# Mutating a minibinder against a YwqK family antitoxin

The target is a Bacteroidota toxin-antitoxin system YwqK family antitoxin, possibly a single domain of it: MKRALFLVSFLIIVSPSSWAQIKLLNNGIAEDLTYYENGNIMEKGYFKNGSKAGKWVEYYENQQRKSVKYYNENGEPIGKWTTWYENGQKWNSVSYENGKVEGAWTYWYKNGNKWHQLSYNNGQLQGDWAYWRKSGEKAGRGIYKVDTTKG

The starting design is an 80-residue minibinder: MKEDEIIHLFIFIFNQLYNRVEEIPNPEKREKLEKKLEKMFDKFMPWVNNPKLTEQEIADYLEQFSDYVEDFLDEIEEDE

Co-folded model of the target and the binder:
Amino acid sequence: MKRALFLVSFLIIVSPSSWAQIKLLNNGIAEDLTYYENGNIMEKGYFKNGSKAGKWVEYYENQQRKSVKYYNENGEPIGKWTTWYENGQKWNSVSYENGKVEGAWTYWYKNGNKWHQLSYNNGQLQGDWAYWRKSGEKAGRGIYKVDTTKG
Amino acid sequence: MKEDEIIHLFIFIFNQLYNRVEEIPNPEKREKLEKKLEKMFDKFMPWVNNPKLTEQEIADYLEQFSDYVEDFLDEIEEDE
């Protein structure tokens, strides 16, 4: 009982420019919250057995989402990871299956138009790539192929 | 360094350069430098998608890219 109170008190005073609170939910799971100086949330997530798990969210100081990332119980990336500009437009998005990138990895300009797109298969660059001008005009494209003579 | 790591670093650096250009008060200078970034992107895209580059060629391109970035940052600071 005193060990839990001591740990909470210690964590509250660790950060002069930002601060964190750890809340124990049950055995092996902890919720982690990080705050800006103004008290707004900077980051929220969970740990399981010392590894990131579940949904992790970062925020800008204006409280717009900065990133949303997902981890399985082994701390491996899963699901769709999205990062945004401070204006709320997407910066990039990628999907993970069992810790490996799968499908498109897309970047956007701040105006919401696509900038760059890569294709992945089982964690490896493979397939179509393209990039665009800020105006939305396609500026280049091609196909990225792994040298199949090696595997 | 893996090929996809270089591509993502490349895009990240360009994003940082676009962010710096957006902060320039003079709209004519902003447009000029955005056009330069487009040309820089076109110059370096072919090598980032070339799977046959040797480690030495990659190092040479990265050094050349670094020089371009340094020169670009210097131009941003002109007449500030």
């Amino acid at each position: 009982m005193k060990r839990a109170l001591f740990l909470v008190s210690f964590l509250i005073i660790v950060s002069p420019s930002s601060w964190a609170q750890i809340k124990l939910l049950n055995n092996g799971i902890a919720e982690d919250l990080t705050y800006y100086e103004n008290g707004n949330i900077m980051e929220k997530g969970y740990f399981k057995n010392g590894s990131k798990a579940g949904k992790w969210v970062e925020y800008y100081e204006n409280q717009q989402r900065k990133s949303v990332k997902y981890y399985n119980e082994n701390g491996e990336p899963i699901g769709k990871w999205t990062t945004w500009y401070e204006n709320g437009q997407k910066w990039n998005s990628v999907s993970y299956e069992n810790g490996k990138v799968e499908g498109a990895w897309t970047y956007w300009y701040k105006n919401g138009n696509k900038w760059h797109q890569l294709s992945y298969n089982n964690g490896q660059l493979q397939g179509d790539w393209a990039y665009w001008r800020k105006s939305g005009e396609k500026a280049g494209r091609g196909i990225y192929k792994v040298d199949t003579t090696k595997g | 360094m893996k090929e996809d790591e270089i591509i993502h670093l490349f895009i990240f650096i360009f994003n940082q350069l676009y962010n710096r250009v957006e902060e320039i008060p003079n709209p004519e200078k902003r447009e000029k430098l955005e056009k330069k970034l487009e040309k820089m992107f076109d110059k370096f895209m072919p090598w980032v998608n070339n799977p046959k580059l040797t480690e030495q060629e990659i190092a040479d391109y990265l050094e050349q890219f670094s020089d371009y970035v340094e020169d670009f940052l210097d131009e941003i600071e002109e007449d500030e």

The site is a set of strands rich in aromatic residues, including the target's Trp105, Tyr107, Trp115, Tyr120, Trp129 and Tyr131. Neighbouring loops supply the positively charged Lys110, Arg133 and Lys134. The binder meets this surface with two helices and the loop after the second.

All structures and binding effects here are computed, and none is measured. Each round mutates the working design, the best binder so far.

## Round 1: Tyr18Lys and Glu22Met

What happens to binding with Tyr18Lys and Glu22Met in helix 1? It is predicted to get much weaker, with no reliable bound structure. In the starting design, Tyr18 rests against target Tyr109 and Trp115, and Glu22 forms a salt bridge with target Lys110. Trading a ring and an acid for a positive charge and a neutral chain probably suits this lysine-bearing edge poorly.

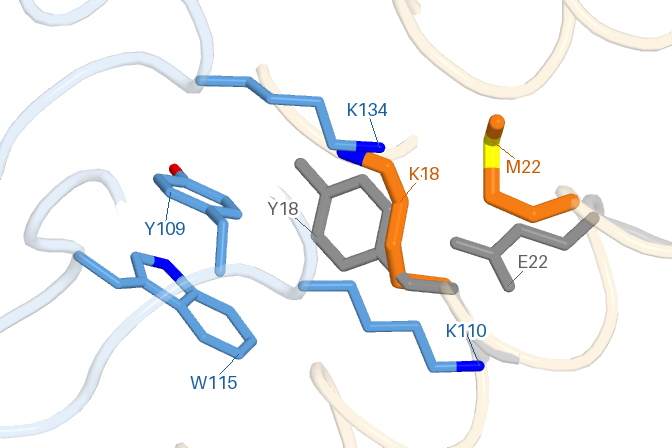
Tyr18Lys and Glu22Met overlaid on the earlier pose near target Tyr109, Lys110 and Trp115, with old side chains gray, new ones orange and target residues blue. Dashes in these pictures mark polar contacts in a single prediction; the text counts only contacts that most of the models share.

## Round 2: Glu38Asp

Briefly, what does Glu38Asp in helix 2 do for binding? Essentially nothing, by prediction. Glu38 only grazes target Arg133, whereas the shorter aspartate lies against it and forms a salt bridge. Losses elsewhere, including binder Asn19's hydrogen bond to target Lys110, may cancel that gain. The starting design stays.

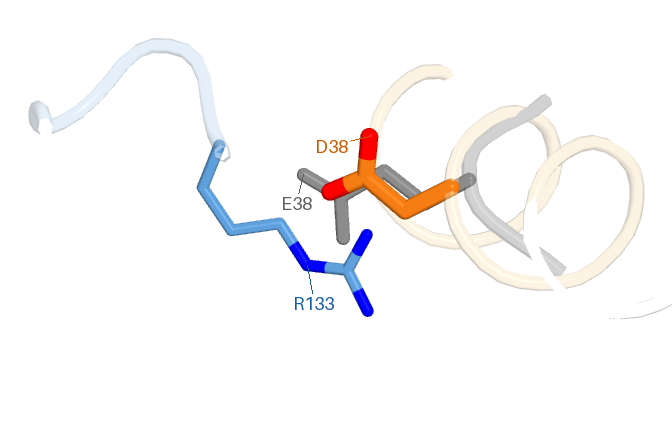
Glu38Asp beside target Arg133.

## Round 3: Phe41His and Met45Leu

Does the Phe41His, Met45Leu variant show enhanced affinity over the working design? Yes, the prediction improves, and both helix 2 mutations carry forward. Phe41 lies against target Trp115 and Tyr131. Histidine keeps Tyr131, leaves Trp115 and hydrogen-bonds to target His116, something phenylalanine cannot do. Leu45 keeps methionine's contacts with target His116 and Tyr131 but not Trp129.

Binder Glu38 also gains a salt bridge to target Arg133. A polar ring at 41 plausibly helps, though neither mutation is tested alone.

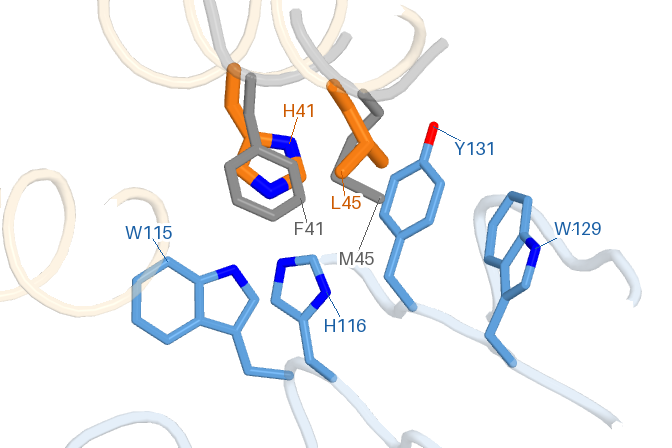
Phe41His and Met45Leu among target Trp115, His116, Trp129 and Tyr131.

## Round 4: His8Ile

Would His8Ile make a stronger or a weaker candidate? A far weaker one, the modelling suggests. In helix 1, His8 sits against target Trp105 and Tyr107 and hydrogen-bonds to Tyr107 and Tyr120. Isoleucine retains only the Trp105 contact. This spot seems to need a ring that can also pair with tyrosine hydroxyls.

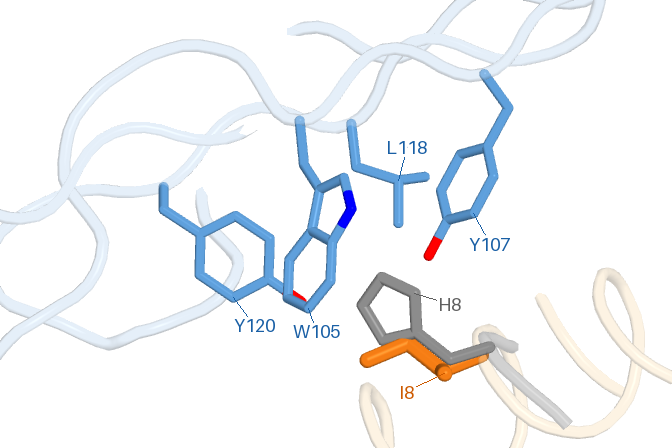
His8Ile among target Trp105, Tyr107 and Tyr120.

## Round 5: Glu22Met and Asp42Val

How does binding respond to Glu22Met with Asp42Val? Predicted binding falls sharply, and the binder cannot be placed with confidence. In the working design, Glu22 pairs with target Lys110 and Lys134, and Asp42 in helix 2 pairs with target Arg133. Neither hydrophobic replacement can form a salt bridge, which likely explains the fall.

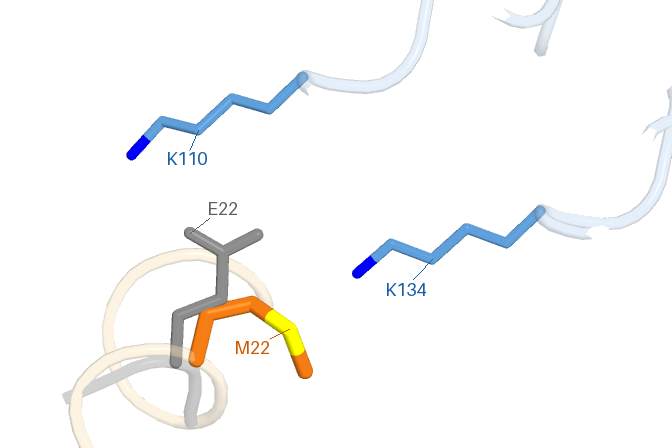
Glu22Met overlaid on the earlier pose beside target Lys110 and Lys134.

## Round 6: Glu3Pro, Glu34Val and Asp42His

In short, how do Glu3Pro, Glu34Val and Asp42His affect binding? They are predicted to impair it. Position 3 in helix 1 has no lasting contact either way. In helix 2, Val34 loses glutamate's salt bridge to target Lys134, and His42 exchanges the bridge to target Arg133 for a hydrogen bond to Tyr131. Binder Glu38 lets go of Arg133 too, so lost charge pairing is the likely cost.

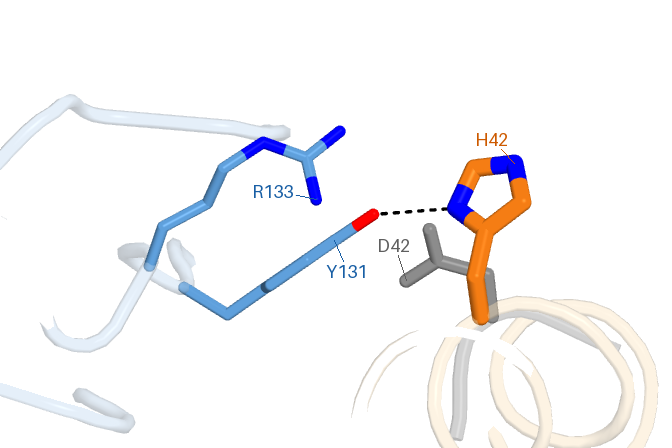
Asp42His beside target Tyr131 and Arg133.

## Round 7: Glu38Asp and Leu45Gln

Is affinity enhanced by Glu38Asp with Leu45Gln? No, it is computed to be comparable, and neither is kept. Asp38 touches target Arg133 without glutamate's salt bridge. The polar Gln45 holds target Tyr131 but loses His116. Binder His41 settles against target Trp115 and His116, perhaps compensating.

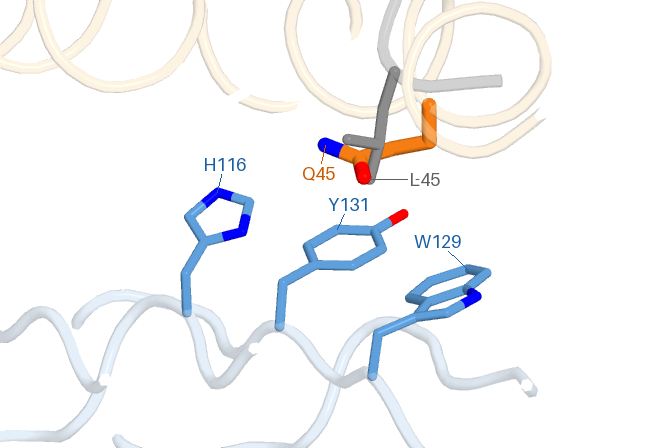
Leu45Gln near target His116, Trp129 and Tyr131.

## Round 8: Ile7Phe, Ile11Val and Glu22Arg

Would Ile7Phe, Ile11Val and Glu22Arg in helix 1 strengthen or weaken the candidate? They are expected to weaken it greatly, and no dependable complex emerges. Ile7 normally touches target Leu118, while Ile11 nestles among target Tyr107, Trp115 and His116. Phenylalanine may crowd its spot, valine may leave a gap, and Arg22 may repel the target's lysines. These effects cannot be separated.

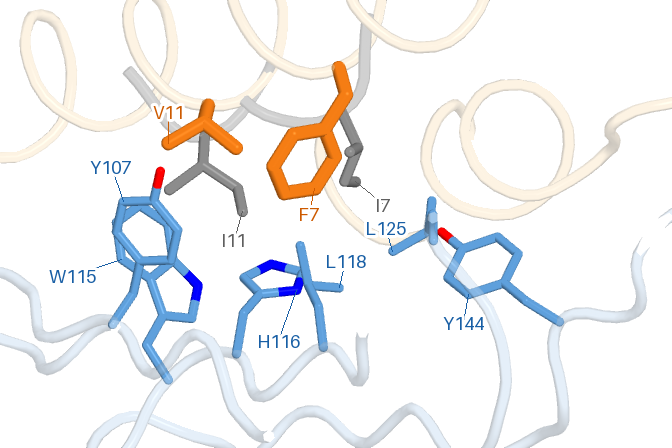
Ile7Phe and Ile11Val overlaid on the earlier pose near target Tyr107, Trp115, His116 and Leu118.

## Round 9: Asn49Leu

What happens to binding if we go with Asn49Leu? It improves in the model, and this becomes the working design. In the loop after helix 2, Asn49 touches target Trp129 and hydrogen-bonds to Tyr144. Leucine keeps only Trp129, but its hydrocarbon side chain probably suits that ring better. Nearby, binder Pro51 gains contact with target Tyr144 and a backbone hydrogen bond to Lys150, and binder Lys52 reaches target Asp147.

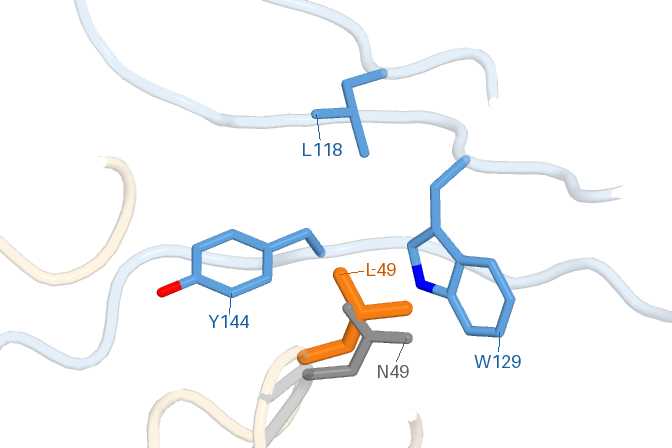
Asn49Leu near target Leu118, Trp129 and Tyr144.

## Round 10: Asp4Asn and Ile7Thr

Briefly, what do Asp4Asn and Ile7Thr do to binding? They impair it, by prediction. In helix 1, Asn4 still touches target Tyr120, but hydrogen-bonds to the Leu125 backbone instead of that tyrosine. Thr7 still meets target Leu118, though a smaller, polar residue may be a poorer partner for leucine. The binder's loop also loses target Asp147 and Lys150.

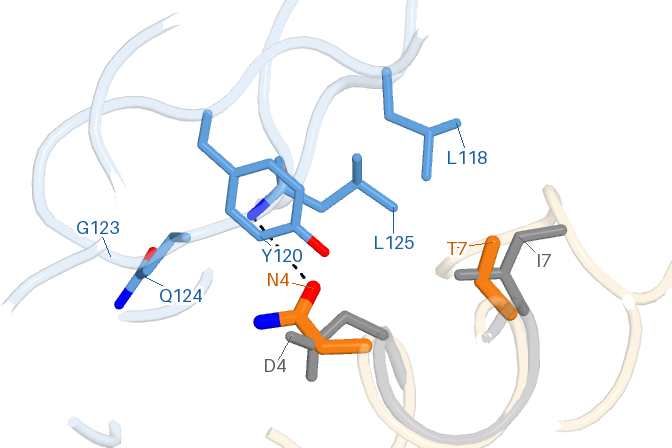
Asp4Asn and Ile7Thr near target Leu118, Tyr120 and Leu125.

## Round 11: Glu22Leu, Glu34Lys and Asn50Asp

Does the Glu22Leu, Glu34Lys, Asn50Asp variant show enhanced affinity? No, predicted affinity is greatly diminished, and the binding position is uncertain. Asn50, in the binder's loop, only brushes target Lys150. The likelier trouble is removing both glutamates that pair with target Lys134 while placing a positive charge at 34.

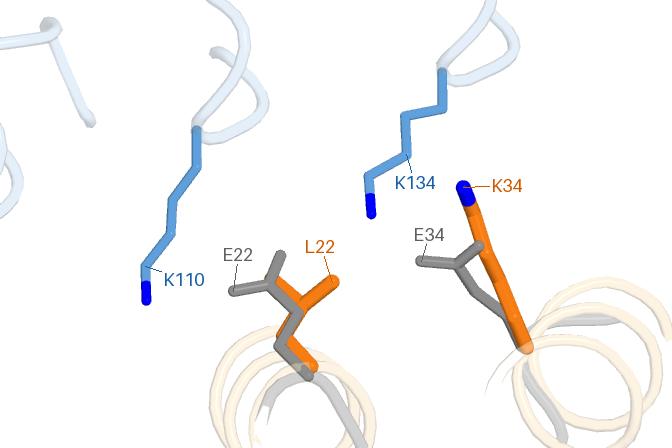
Glu22Leu and Glu34Lys overlaid on the earlier pose beside target Lys110 and Lys134.

## Round 12: His8Arg

Is His8Arg a stronger or a weaker candidate? Weaker, it seems from the calculation. Like isoleucine, arginine keeps target Trp105 but loses Tyr107 and Tyr120. Arginine can donate hydrogen bonds, so histidine's advantage probably includes its compact shape.

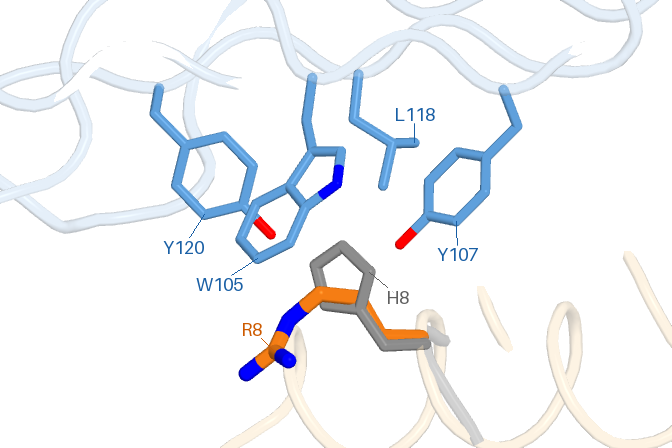
His8Arg among target Trp105, Tyr107 and Tyr120.

## Round 13: Glu3Lys and Asp4Phe

What becomes of binding with Glu3Lys and Asp4Phe? The prediction is roughly unchanged, so the working design stands. Glu3's salt bridge to target Lys150 disappears, as do Asp4's contacts with target Tyr120 and Leu125. Neither replacement finds a lasting partner. Binder Glu5 takes over the hydrogen bond to Tyr120, which may cushion the loss.

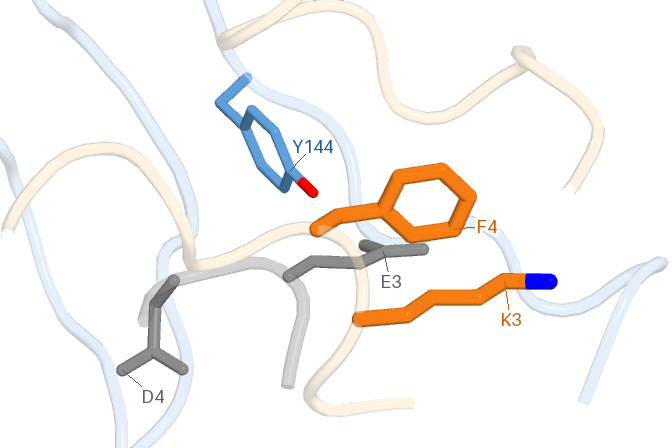
Glu3Lys and Asp4Phe near target Tyr144, with the old binder overlaid on the new pose.

## Round 14: Asn19Leu and Pro51Gly

In brief, how do Asn19Leu and Pro51Gly affect binding? There is no real predicted effect, and neither is adopted. In helix 1, Leu19 trades the hydrogen bond to target Lys110 for contact with Tyr85. Gly51 merely skims target Tyr144 and Lys145, where proline engages Tyr144, Asp147 and Lys150. Those loop contacts appear dispensable or easily offset.

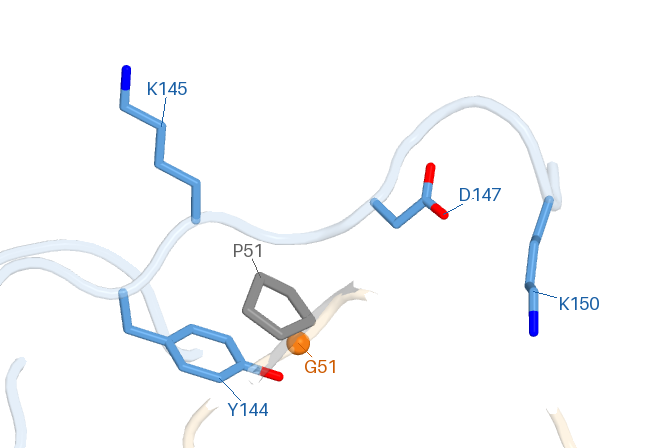
Pro51Gly near target Tyr144, Lys145, Asp147 and Lys150.

## Round 15: Glu22Lys and Glu34Ala

Is affinity enhanced by Glu22Lys with Glu34Ala? No, it is predicted to drop steeply, with no trustworthy bound arrangement. Both acids that pair with target Lys134 are gone, and Lys22 would face Lys110 and Lys134 with a like charge. Lost attraction and added repulsion are plausible causes.

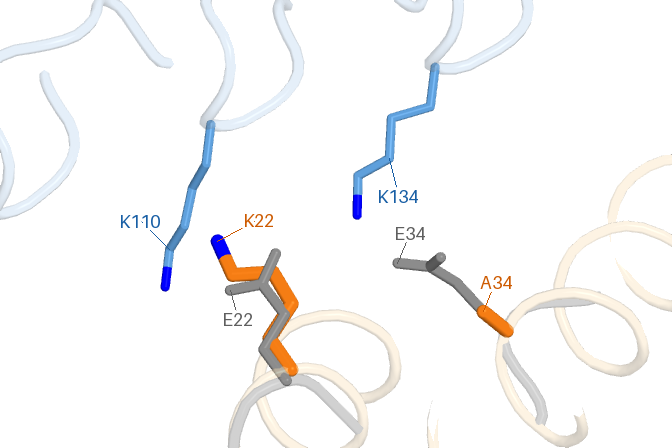
Glu22Lys and Glu34Ala overlaid on the earlier pose beside target Lys110 and Lys134.

## Round 16: Phe12Tyr

Would Phe12Tyr make a stronger or a weaker candidate? Neither, as it is modelled to be about equivalent. In helix 1, Phe12 leans on target Trp91, while tyrosine only grazes it. The added hydroxyl finds no target partner, and phenylalanine stays.

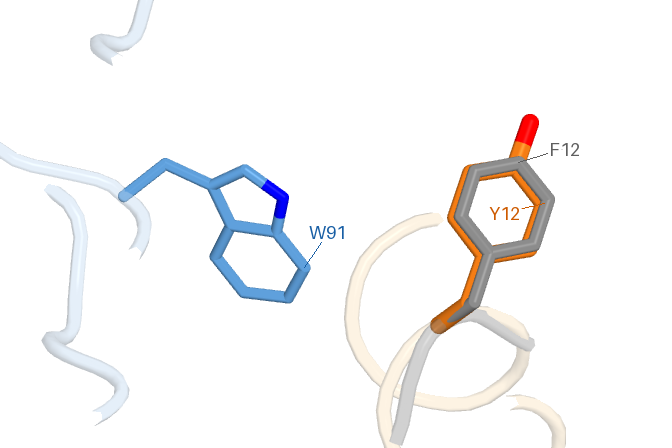
Phe12Tyr beside target Trp91.

## Round 17: Met40His, Leu45Met and Pro46Gly

What happens to binding with Met40His, Leu45Met and Pro46Gly in helix 2? It is predicted to improve, and all three carry forward. Positions 40 and 46 have no lasting target contact before or after. The restored Met45 touches target His116 but gives up Tyr131.

Binder Leu49 now reaches that tyrosine, and binder His41 gains packing and a hydrogen bond with target Trp115, although the loop loses target Asp147 and Lys150. Removing a proline may let the helix settle differently, but no single mutation can be credited.

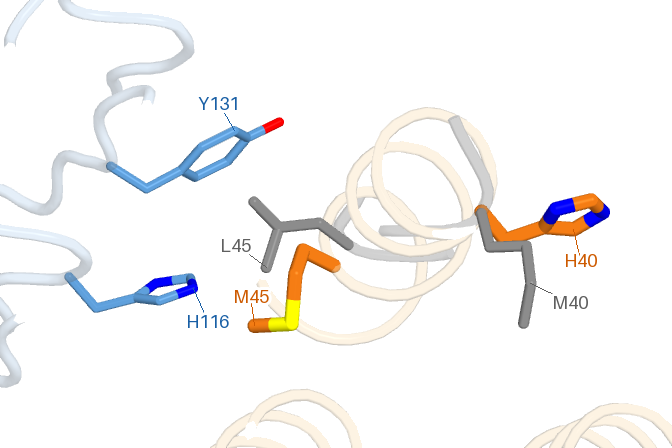
Met40His and Leu45Met with target His116 and Tyr131.

## Round 18: Tyr18Phe

Briefly, what does Tyr18Phe do for binding? Next to nothing, by prediction, so tyrosine stays. Either ring lies against target Trp115, suggesting that the hydroxyl matters little. Binder Asn19 and Glu22 lose their links to target Lys110 without evident cost.

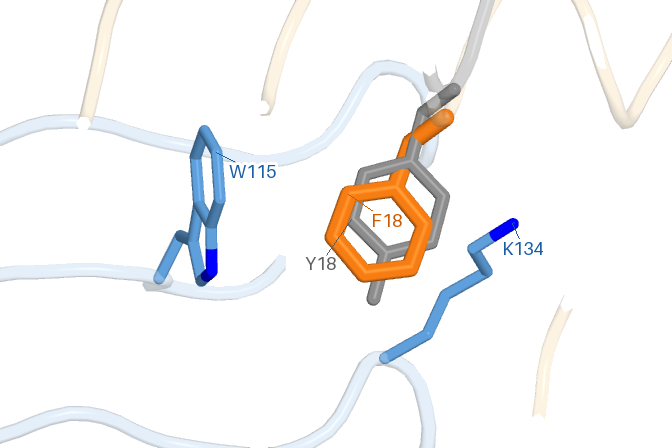
Tyr18Phe near target Trp115 and Lys134.

## The final design

The best design comes from round 17 and carries Met40His, Phe41His, Pro46Gly and Asn49Leu. It is predicted to bind far better than the start, with a confidently modelled interface.

Its sequence is: MKEDEIIHLFIFIFNQLYNRVEEIPNPEKREKLEKKLEKHHDKFMGWVLNPKLTEQEIADYLEQFSDYVEDFLDEIEEDE

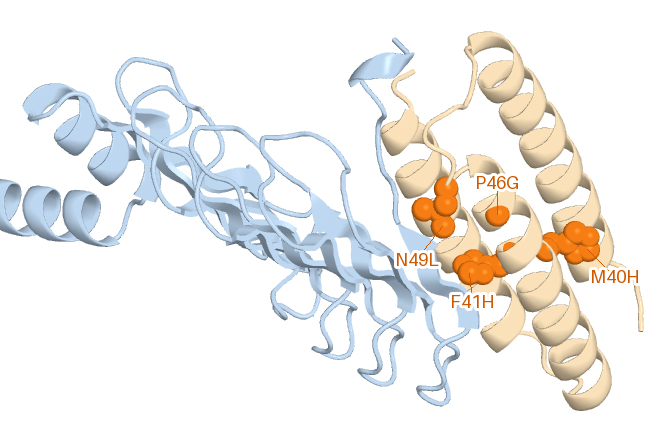
The final complex, with the target pale blue, the binder pale orange and side chains that differ from the start as orange spheres.

## What this target wants

On helix 1, the predictions favor His8 against target Trp105, Tyr107 and Tyr120, where both isoleucine and arginine fare worse. Binder Ile7, Ile11, Phe14 and an aromatic ring at 18 cover the surface from target Leu118 to Trp115, and Asn15 hydrogen-bonds to target Tyr85. Of these, only position 18 is varied alone.

They also favor acids at binder positions 22, 34 and 42, facing target Lys110, Lys134 and Arg133. Neutral or positive replacements are best avoided. Every variant lacking Glu22 loses a reliable bound structure, although each carries other mutations too.

Further along, the predictions favor a hydrophobic Leu49 against target Trp129 and, less certainly, a hydrogen-bonding His41 near target Trp115 and His116. Binder positions 12, 19, 38, 45 and 51 appear more forgiving, and contacts with target Asp147 and Lys150 seem optional.